# Nanobody substitutions against a Barstar family protein

The target is a Barstar family protein from Alphaproteobacteria.

Target sequence: MATEYILDGTRITSLETFYDEISRVVIPGHQWGRNLDALNDILRGGFGTPDEGFTIRWTHSAASKEKLSYSETARQLEARLERCHPSNRENVLQKLADARAHVGPTVFDWLDEIISDHGPNGIQRVSNVRLLLE

Starting nanobody, numbered sequentially along the chain: QVQLQESGGGLVQPGGSLRLSCAASGFTSNITIMYWVRQAPGEGREWVSVIIVDTGRTYYADSVKGRFTIARDNVKNTLYLLMDSLKSDDTAVYYCAAVVAPERGVPSETHWGQGTQVTVSS

The predicted pose of the binder on its target:
């Protein structure tokens, strides 16, 4: 019997609200870093998630995908400009311009890739995480 | 094609001020981001400041924050860098860059000027 966490995609309209739903559904009662690196820790069994693996069921994921698309991606990349290492700033500017032109990966793609990396075809597959997009 | 021409560099004493200009010509309507970088002798390029053209939002490297101001004249299609409280560490060739997104779904391209020398020396 595998543990399953249900994310309601209608509640996910930004990267920050995705983090809110992780807090509410996957690791209730825990404080965490609310960043993509910390998400990897949760997927590996941090904060009480099952070491043997689990399923994330992302319901209404098409609605999330629309909200986590290029406008949100540009917003996230713009916030990154000041805090990223100076050697990366030209790369961030290029990605920002691409996102504004609706080119390249979106925030939804970032999250899908991170979670899927813990799945059967990922480098971190020992985590045994299944992502279901509905 | 977008063409960029910098001007306004020169020799200035520590504590002095300069205004750099970057005139954009050609197909400028597709410029979405403009920014300044600088390169000191023997060093890599350092990002300095950026303006997002349609929103006017600006961002600065920590090394220049509070001393430099980026601004754009939308009528003249000219980017400015107002540099106050200049230090010897600000000595570099300053380059203007423009990122062009010609249409939705087409990857953006970065265009560069030739650079203008700023020397801060007593």
């Amino acid at each position: 019997m595998a543990t399953e966490y249900i994310l309601d995609g209608t509640r996910i309209t930004s990267l920050e609200t995705f983090y809110d739903e992780i807090s509410r559904v996957v690791i209730p009662g825990h404080q965490w870093g609310r960043n993509l690196d910390a998400l990897n820790d949760i997927l590996r069994g941090g904060f009480g998630t099952p070491d043997e693996g689990f399923t994330i069921r992302w319901t209404h994921s098409a609605a999330s995908k629309e909200k986590l698309s290029y406008s949100e991606t540009a917003r996230q990349l713009e916030a990154r400009l000041e805090r990223c290492h100076p050697s990366n700033r030209e790369n961030v500017l290029q990605k920002l311009a691409d996102a504004r032109a609706h080119v390249g990966p979106t925030v939804f793609d970032w999250l899908d890739e991170i979670i899927s990396d813990h799945g059967p075809n990922g480098i971190q597959r020992v985590s045994n995480v299944r992502l279901l997009l509905e | 094609q977008v063409q960029l021409q910098e001007s306004g560099g020169g020799l200035v004493q520590p504590g002095g001020s300069l205004r750099l200009s970057c005139a954009a010509s050609g197909f400028t309507s597709n410029i979405t981001i403009m920014y300044w970088v600088r390169q000191a002798p023997g060093e890599g390029r350092e990002w300095v400041s950026v303006i997002i053209v349609d929103t006017g939002r600006t961002y600065y490297a920590d090394s220049v924050k509070g001393r430099f101001t980026i601004a754009r004249d939308n009528v003249k299609n000219t980017l400015y860098l107002l540099m106050d409280s200049l230090k010897s560490d600000d000595t570099a060739v300053y380059y203007c860059a423009a990122v062009v997104a010609p249409e939705r779904g087409v990857p953006s391209e970065t265009h560069w000027g030739q650079g203008t020398q700023v020397t801060v020396s007593s």

Every structure and effect on binding below is computed, not measured.

1. The first candidate puts Y35F into CDR1 of the starting design, our initial template. The tyrosine rests against target L93. The variant is predicted to perform about like the template, which stays. Phenylalanine keeps the L93 contact, so the hydroxyl seems dispensable here. Elsewhere, binder I52 meets target R100, while CDR3 loses contact with target H102 and hydrogen bonds to target A101 and Q94.

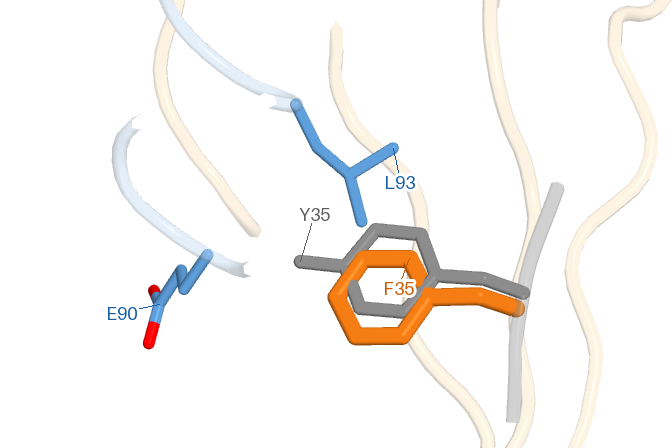
Y35F beside target E90 and L93, with the old side chain gray, the new one orange and target residues blue. Dashes in these pictures mark polar contacts in a single prediction; a bond that most other predictions lack is treated as absent in the text.

2. Y35D replaces the same ring on target L93 with aspartate. This yields a binder expected to grip far less firmly than the template. No reliable bound arrangement emerges, but a short, charged side chain is probably a poor partner for leucine and may also repel nearby target E90.

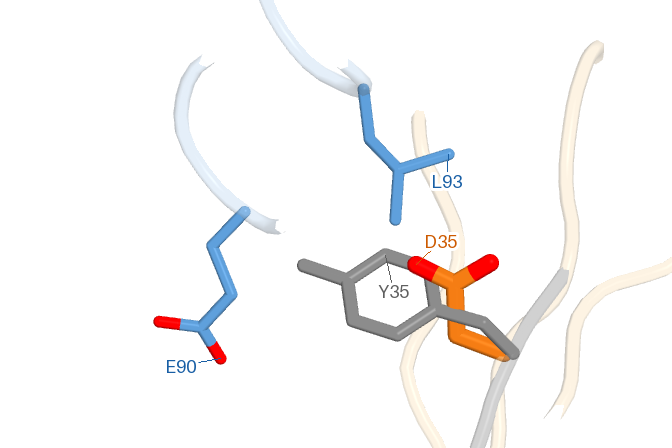
Y35D laid onto the template's pose, with target E90 and L93.

3. I52E changes a CDR2 isoleucine that only grazes target E78, L96 and R100. Grafting it onto the template greatly loosens the predicted grip, and the binder's placement becomes uncertain. Glutamate could in principle pair with R100, but the cost of putting a negative charge near E78 and hydrophobic L96 may outweigh that.

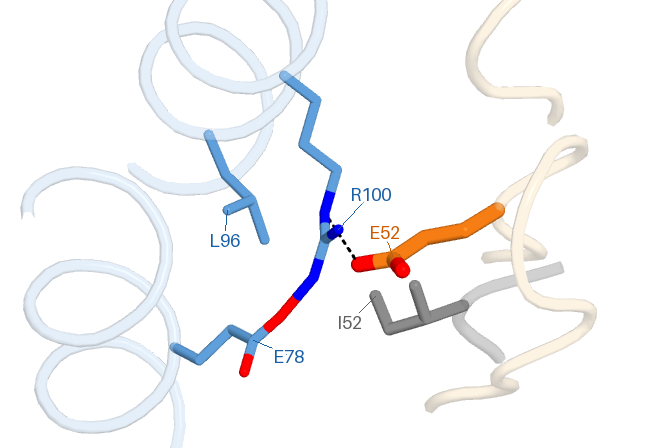
I52E with target E78, L96 and R100.

4. S108A alters a CDR3 serine that lies against target A97 and hydrogen-bonds to target Q94 and D98 through both backbone and side chain. The predicted outcome is a large gain of affinity, and this becomes the template. Alanine keeps the backbone bonds and the A97 contact while giving up the hydroxyl's bonds. The contacts alone don't explain the gain; perhaps those bonds never repay the cost of stripping water from the hydroxyl.

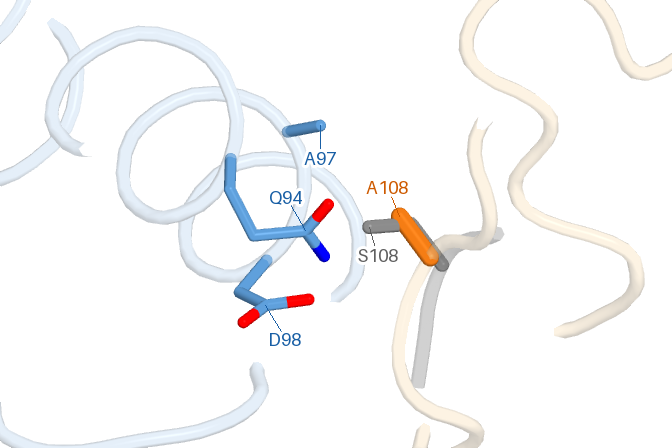
S108A with target Q94, A97 and D98.

5. Consider Y35F together with Y59K. In the current template, binder Y35 touches target E90 and L93 and hydrogen-bonds to E90. Y59, in CDR2, lies across target E78, L81 and E82 and hydrogen-bonds to E78. The pair is predicted to worsen binding sharply, leaving no trustworthy pose. Losing the ring at 59 is the likelier cause, since Y35F alone is tolerated in the starting design, but this candidate doesn't separate the two.

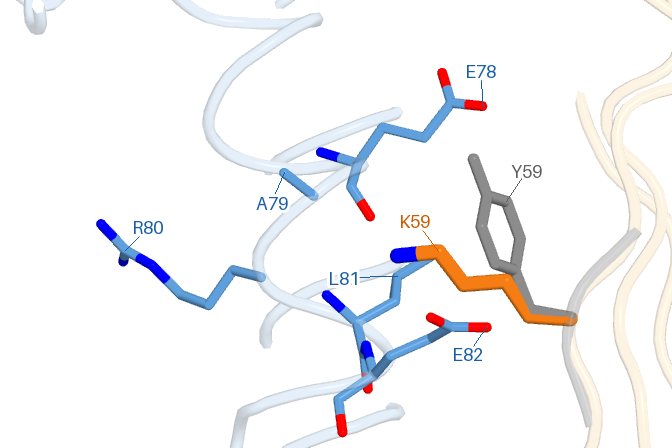
Y59K laid onto the template's pose, with target residues including E78, L81 and E82.

6. Y59N changes only the tyrosine covering target E78, L81 and E82. Engineered into the template, it greatly loosens modelled binding, and no contacts can be assigned with confidence. Asparagine can form hydrogen bonds, but presumably lacks the reach and broad face needed to cover this stretch of helix.

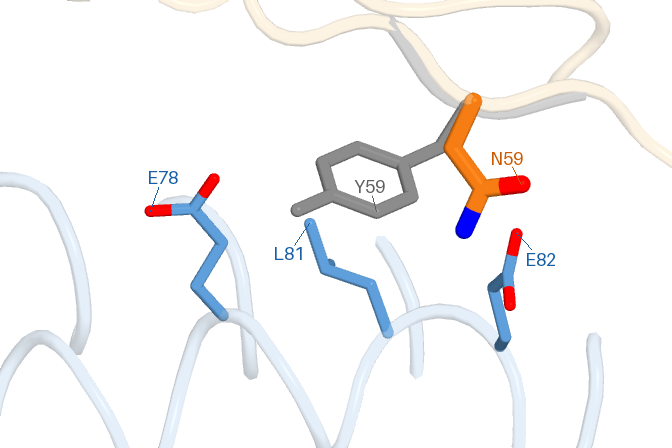
Y59N laid onto the template's pose, with target E78, L81 and E82.

7. Y59S swaps that tyrosine, with its hydrogen bond to target E78, for a much smaller hydroxyl-bearing residue. The candidate is computed to underperform the template by a wide margin and has no dependable pose. A hydroxyl so near the backbone probably cannot reach E78, and nothing replaces the ring against target L81.

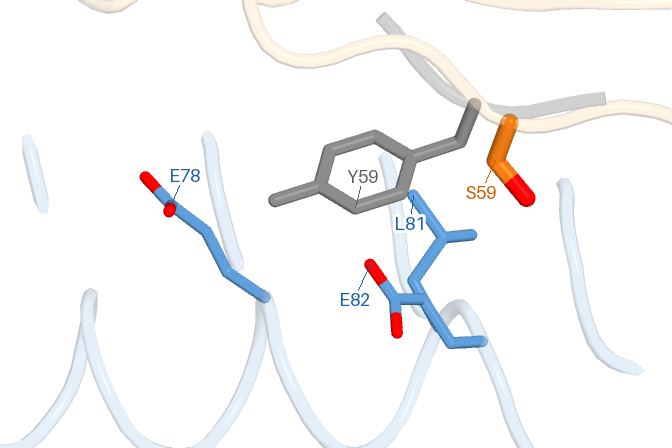
Y59S with target E78, L81 and E82.

8. I33M changes a CDR1 residue nestled against target L93, L96 and A97. It yields a binder predicted to grip about as firmly as the template, so I33 stays. Methionine touches the same three residues, suggesting that this hydrophobic patch accepts either shape. Elsewhere, binder Y35 loses its contacts with target E90, while binder W47 reaches target L93 and binder Y60 and K65 make polar contacts with target E82.

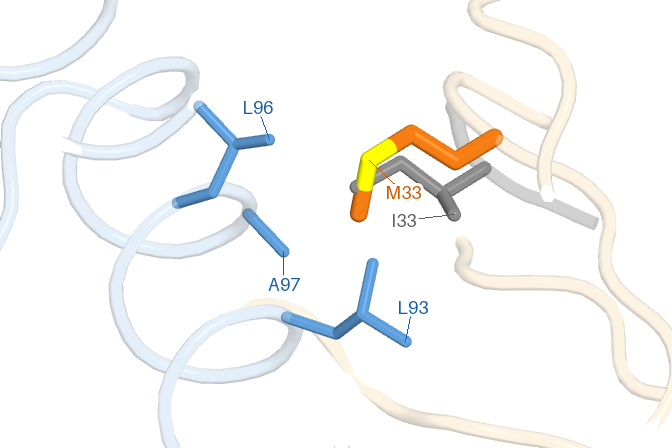
I33M with target L93, L96 and A97.

9. T32D in CDR1 comes with A101I in CDR3. Binder T32 only brushes target A97 and R100, and binder A101 hardly reaches the target's own A101. Grafting both onto the template improves its predicted grip, and both are carried forward. D32 forms a salt bridge with target R100, and I101 sits against target R100 and A101. Binder K65 also gains a salt bridge to target E82, while binder V99 slips off target A97. Charge pairing and added hydrophobic surface could both help, and neither substitution can take sole credit.

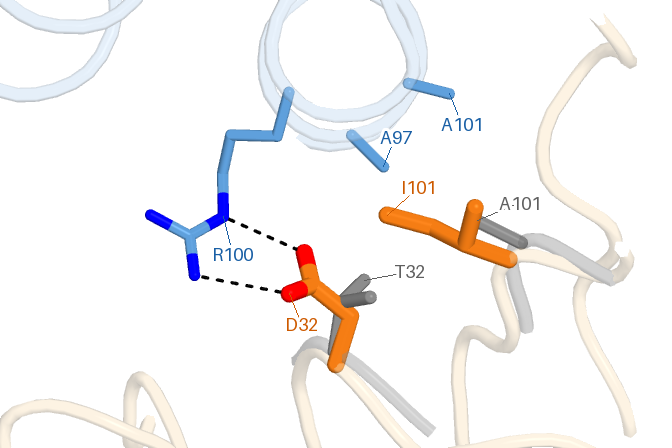
Binder T32D and A101I with target A97, R100 and A101.

10. R104T and G105T alter neighbors in CDR3. R104 leans on and hydrogen-bonds to target H102, while G105 shares a backbone-to-backbone hydrogen bond with target A101. The prediction is a large loss of affinity, without a credible bound structure. Threonine may be too short to replace arginine, or its branching may disfavor the loop shape that glycine allows.

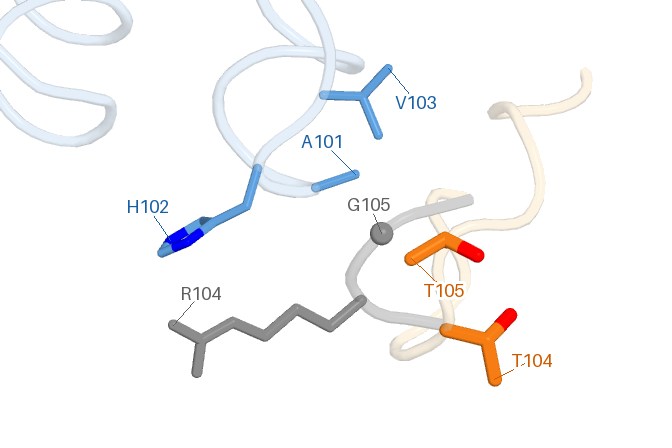
R104T and G105T laid onto the template's pose, with target A101, H102 and V103.

11. Consider Y59K with I101T, replacing the ring on target E78, L81 and E82 and the isoleucine on target R100 and A101. Together they are expected to make binding much worse, and the pose is unresolved. Both remove nonpolar surface from established contacts, which may explain the loss. Any attraction between lysine and the two target glutamates appears insufficient to rescue the pair.

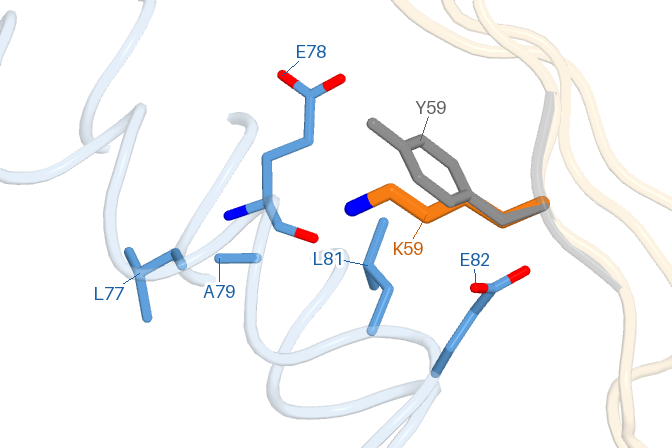
Y59K laid onto the template's pose, with target residues including E78, L81 and E82.

12. V106F enlarges a CDR3 residue that just skims target A101 and V103. Engineered into the template, it loosens predicted binding. Phenylalanine still only skims those residues, so the extra bulk adds no real contact. The contacts don't show why the result is worse.

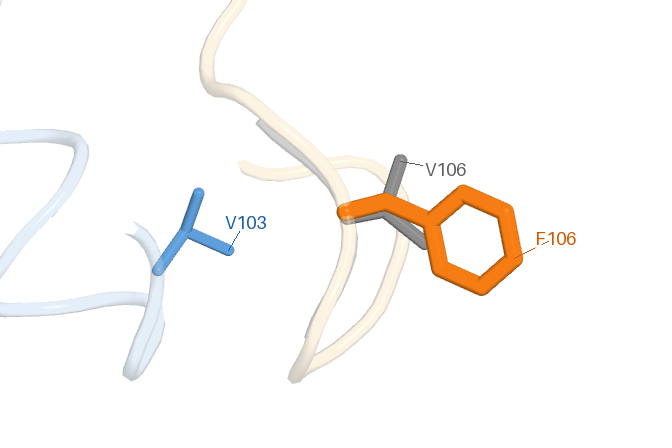
V106F beside target V103.

13. V99I adds one carbon to a CDR3 valine that now makes only marginal contact with target A97. The candidate is predicted to outperform the template and replaces it. Isoleucine reaches both target L93 and A97, probably filling a small gap on the hydrophobic helix face while keeping valine's branched character.

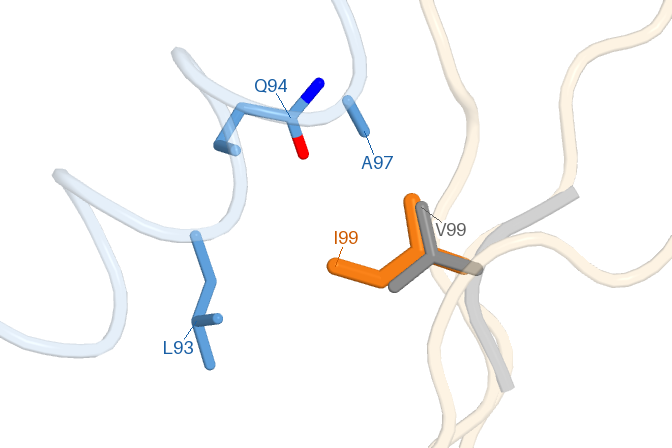
V99I with target L93, Q94 and A97.

14. I33L and I101P replace two binder isoleucines, the first against target L93, L96 and A97 and the second against target R100 and A101. They yield a binder modelled to grip far less firmly than the template. L33 retains only L93, and P101 scarcely meets target A101. Binder R104 and G105 also lose their hold on target H102 and A101. New contacts from binder I52 to target E78 and binder P102 to target A101 don't compensate. Proline may reshape CDR3, though poorer packing by leucine could contribute too.

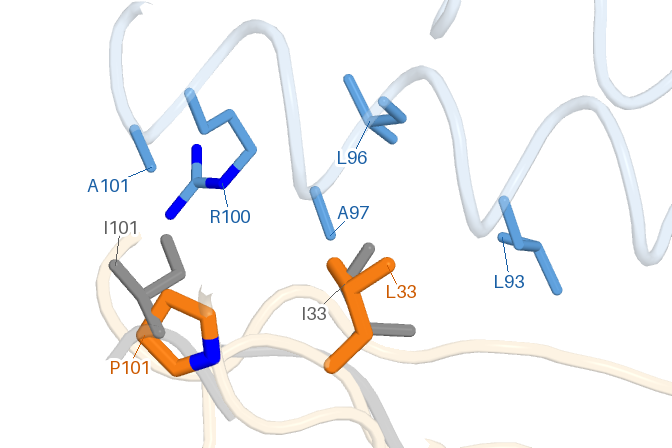
I33L and I101P with target L93, L96, A97, R100 and A101.

15. R57E is paired with A108R. In CDR2, R57 forms a salt bridge with target E78, while binder A108 sits on target A97 with its backbone bonded to target Q94 and D98. Grafting the pair onto the template severely weakens its computed grip, and no reliable complex results. Glutamate would plausibly repel E78, and arginine at 108 may crowd a close approach to the helix. Either could be responsible.

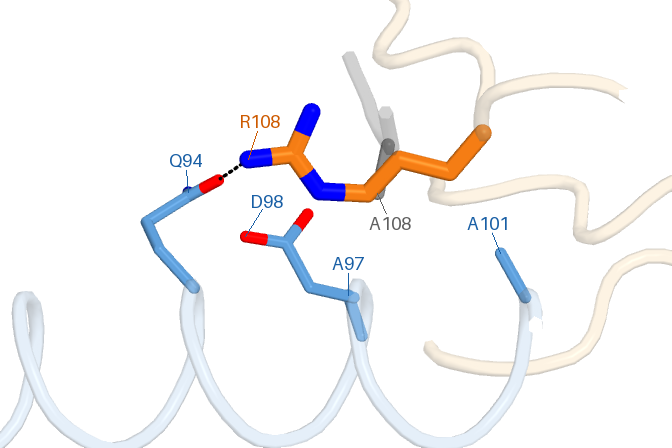
A108R with target Q94, A97, D98 and A101.

16. Y59F removes just the hydroxyl from the tyrosine spanning target E78, L81 and E82. The predicted outcome is a loss of affinity. The ring stays on L81 and E82 but loses both the hydrogen bond and the packing with E78. The penalty is milder than for asparagine or serine on an earlier template, suggesting that ring and hydroxyl each contribute.

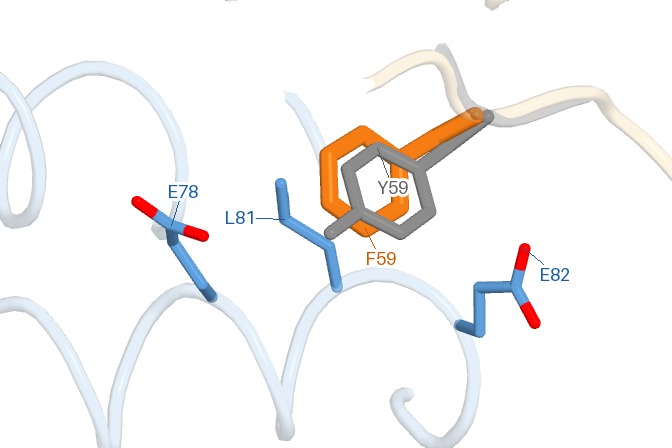
Y59F with target E78, L81 and E82.

17. Consider R57H with G105M, changing the arginine paired with target E78 and the glycine whose backbone bonds to target A101. The combination is predicted to worsen binding, so the template stands. Histidine makes a hydrogen bond to E78 in place of the salt bridge, and methionine preserves the backbone bond. Weaker charge pairing is a plausible cause, although a cost from replacing glycine can't be excluded.

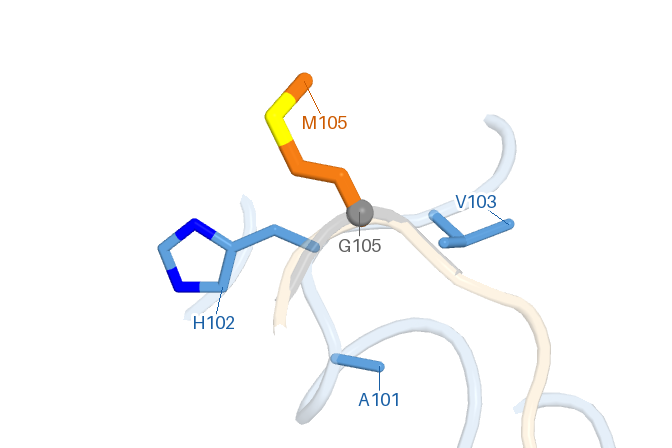
G105M with target A101, H102 and V103.

The best design overall is candidate 13, which carries T32D, V99I, A101I and S108A. It is predicted to bind far better than the start, with a confidently modelled interface.

Final sequence: QVQLQESGGGLVQPGGSLRLSCAASGFTSNIDIMYWVRQAPGEGREWVSVIIVDTGRTYYADSVKGRFTIARDNVKNTLYLLMDSLKSDDTAVYYCAAIVIPERGVPAETHWGQGTQVTVSS

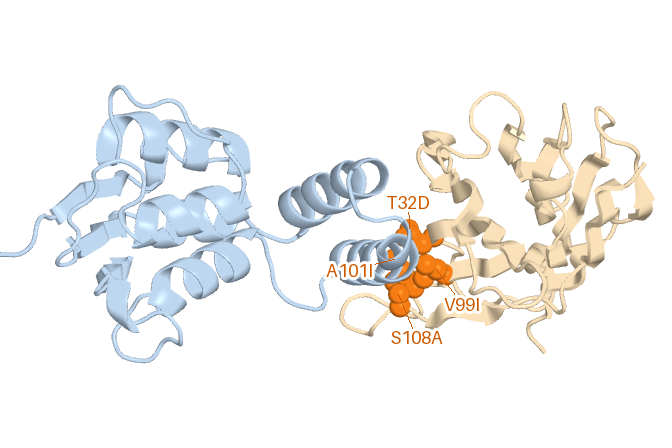
The whole final complex, with the target pale blue, the binder pale orange and side chains that differ from the start as orange spheres.

The predictions favor hydrophobic cover over target L93, L96, A97 and A101. On the binder, that means isoleucine or methionine at 33, an aromatic ring at 35, and isoleucines at 99 and 101, the latter introduced together with D32. At 108 they prefer alanine to serine, leaving the backbone to bond with target Q94 and D98. At 59 they favor tyrosine, whose ring covers target L81 and E82 while its hydroxyl reaches E78.

Around this core, the favored design matches charges: binder D32 and D54 with target R100, binder R57 with target E78, and binder R45 with target E90, though D54 and R45 are never varied. It also keeps binder R104 and G105 against target H102 and A101.

The predictions disfavor acidic residues at binder positions 35 and 52, any tested replacement of Y59, and phenylalanine at 106. Replacing R57, or introducing proline at 101, threonines at 104 and 105 or arginine at 108, also looks risky, but that evidence comes only from paired substitutions.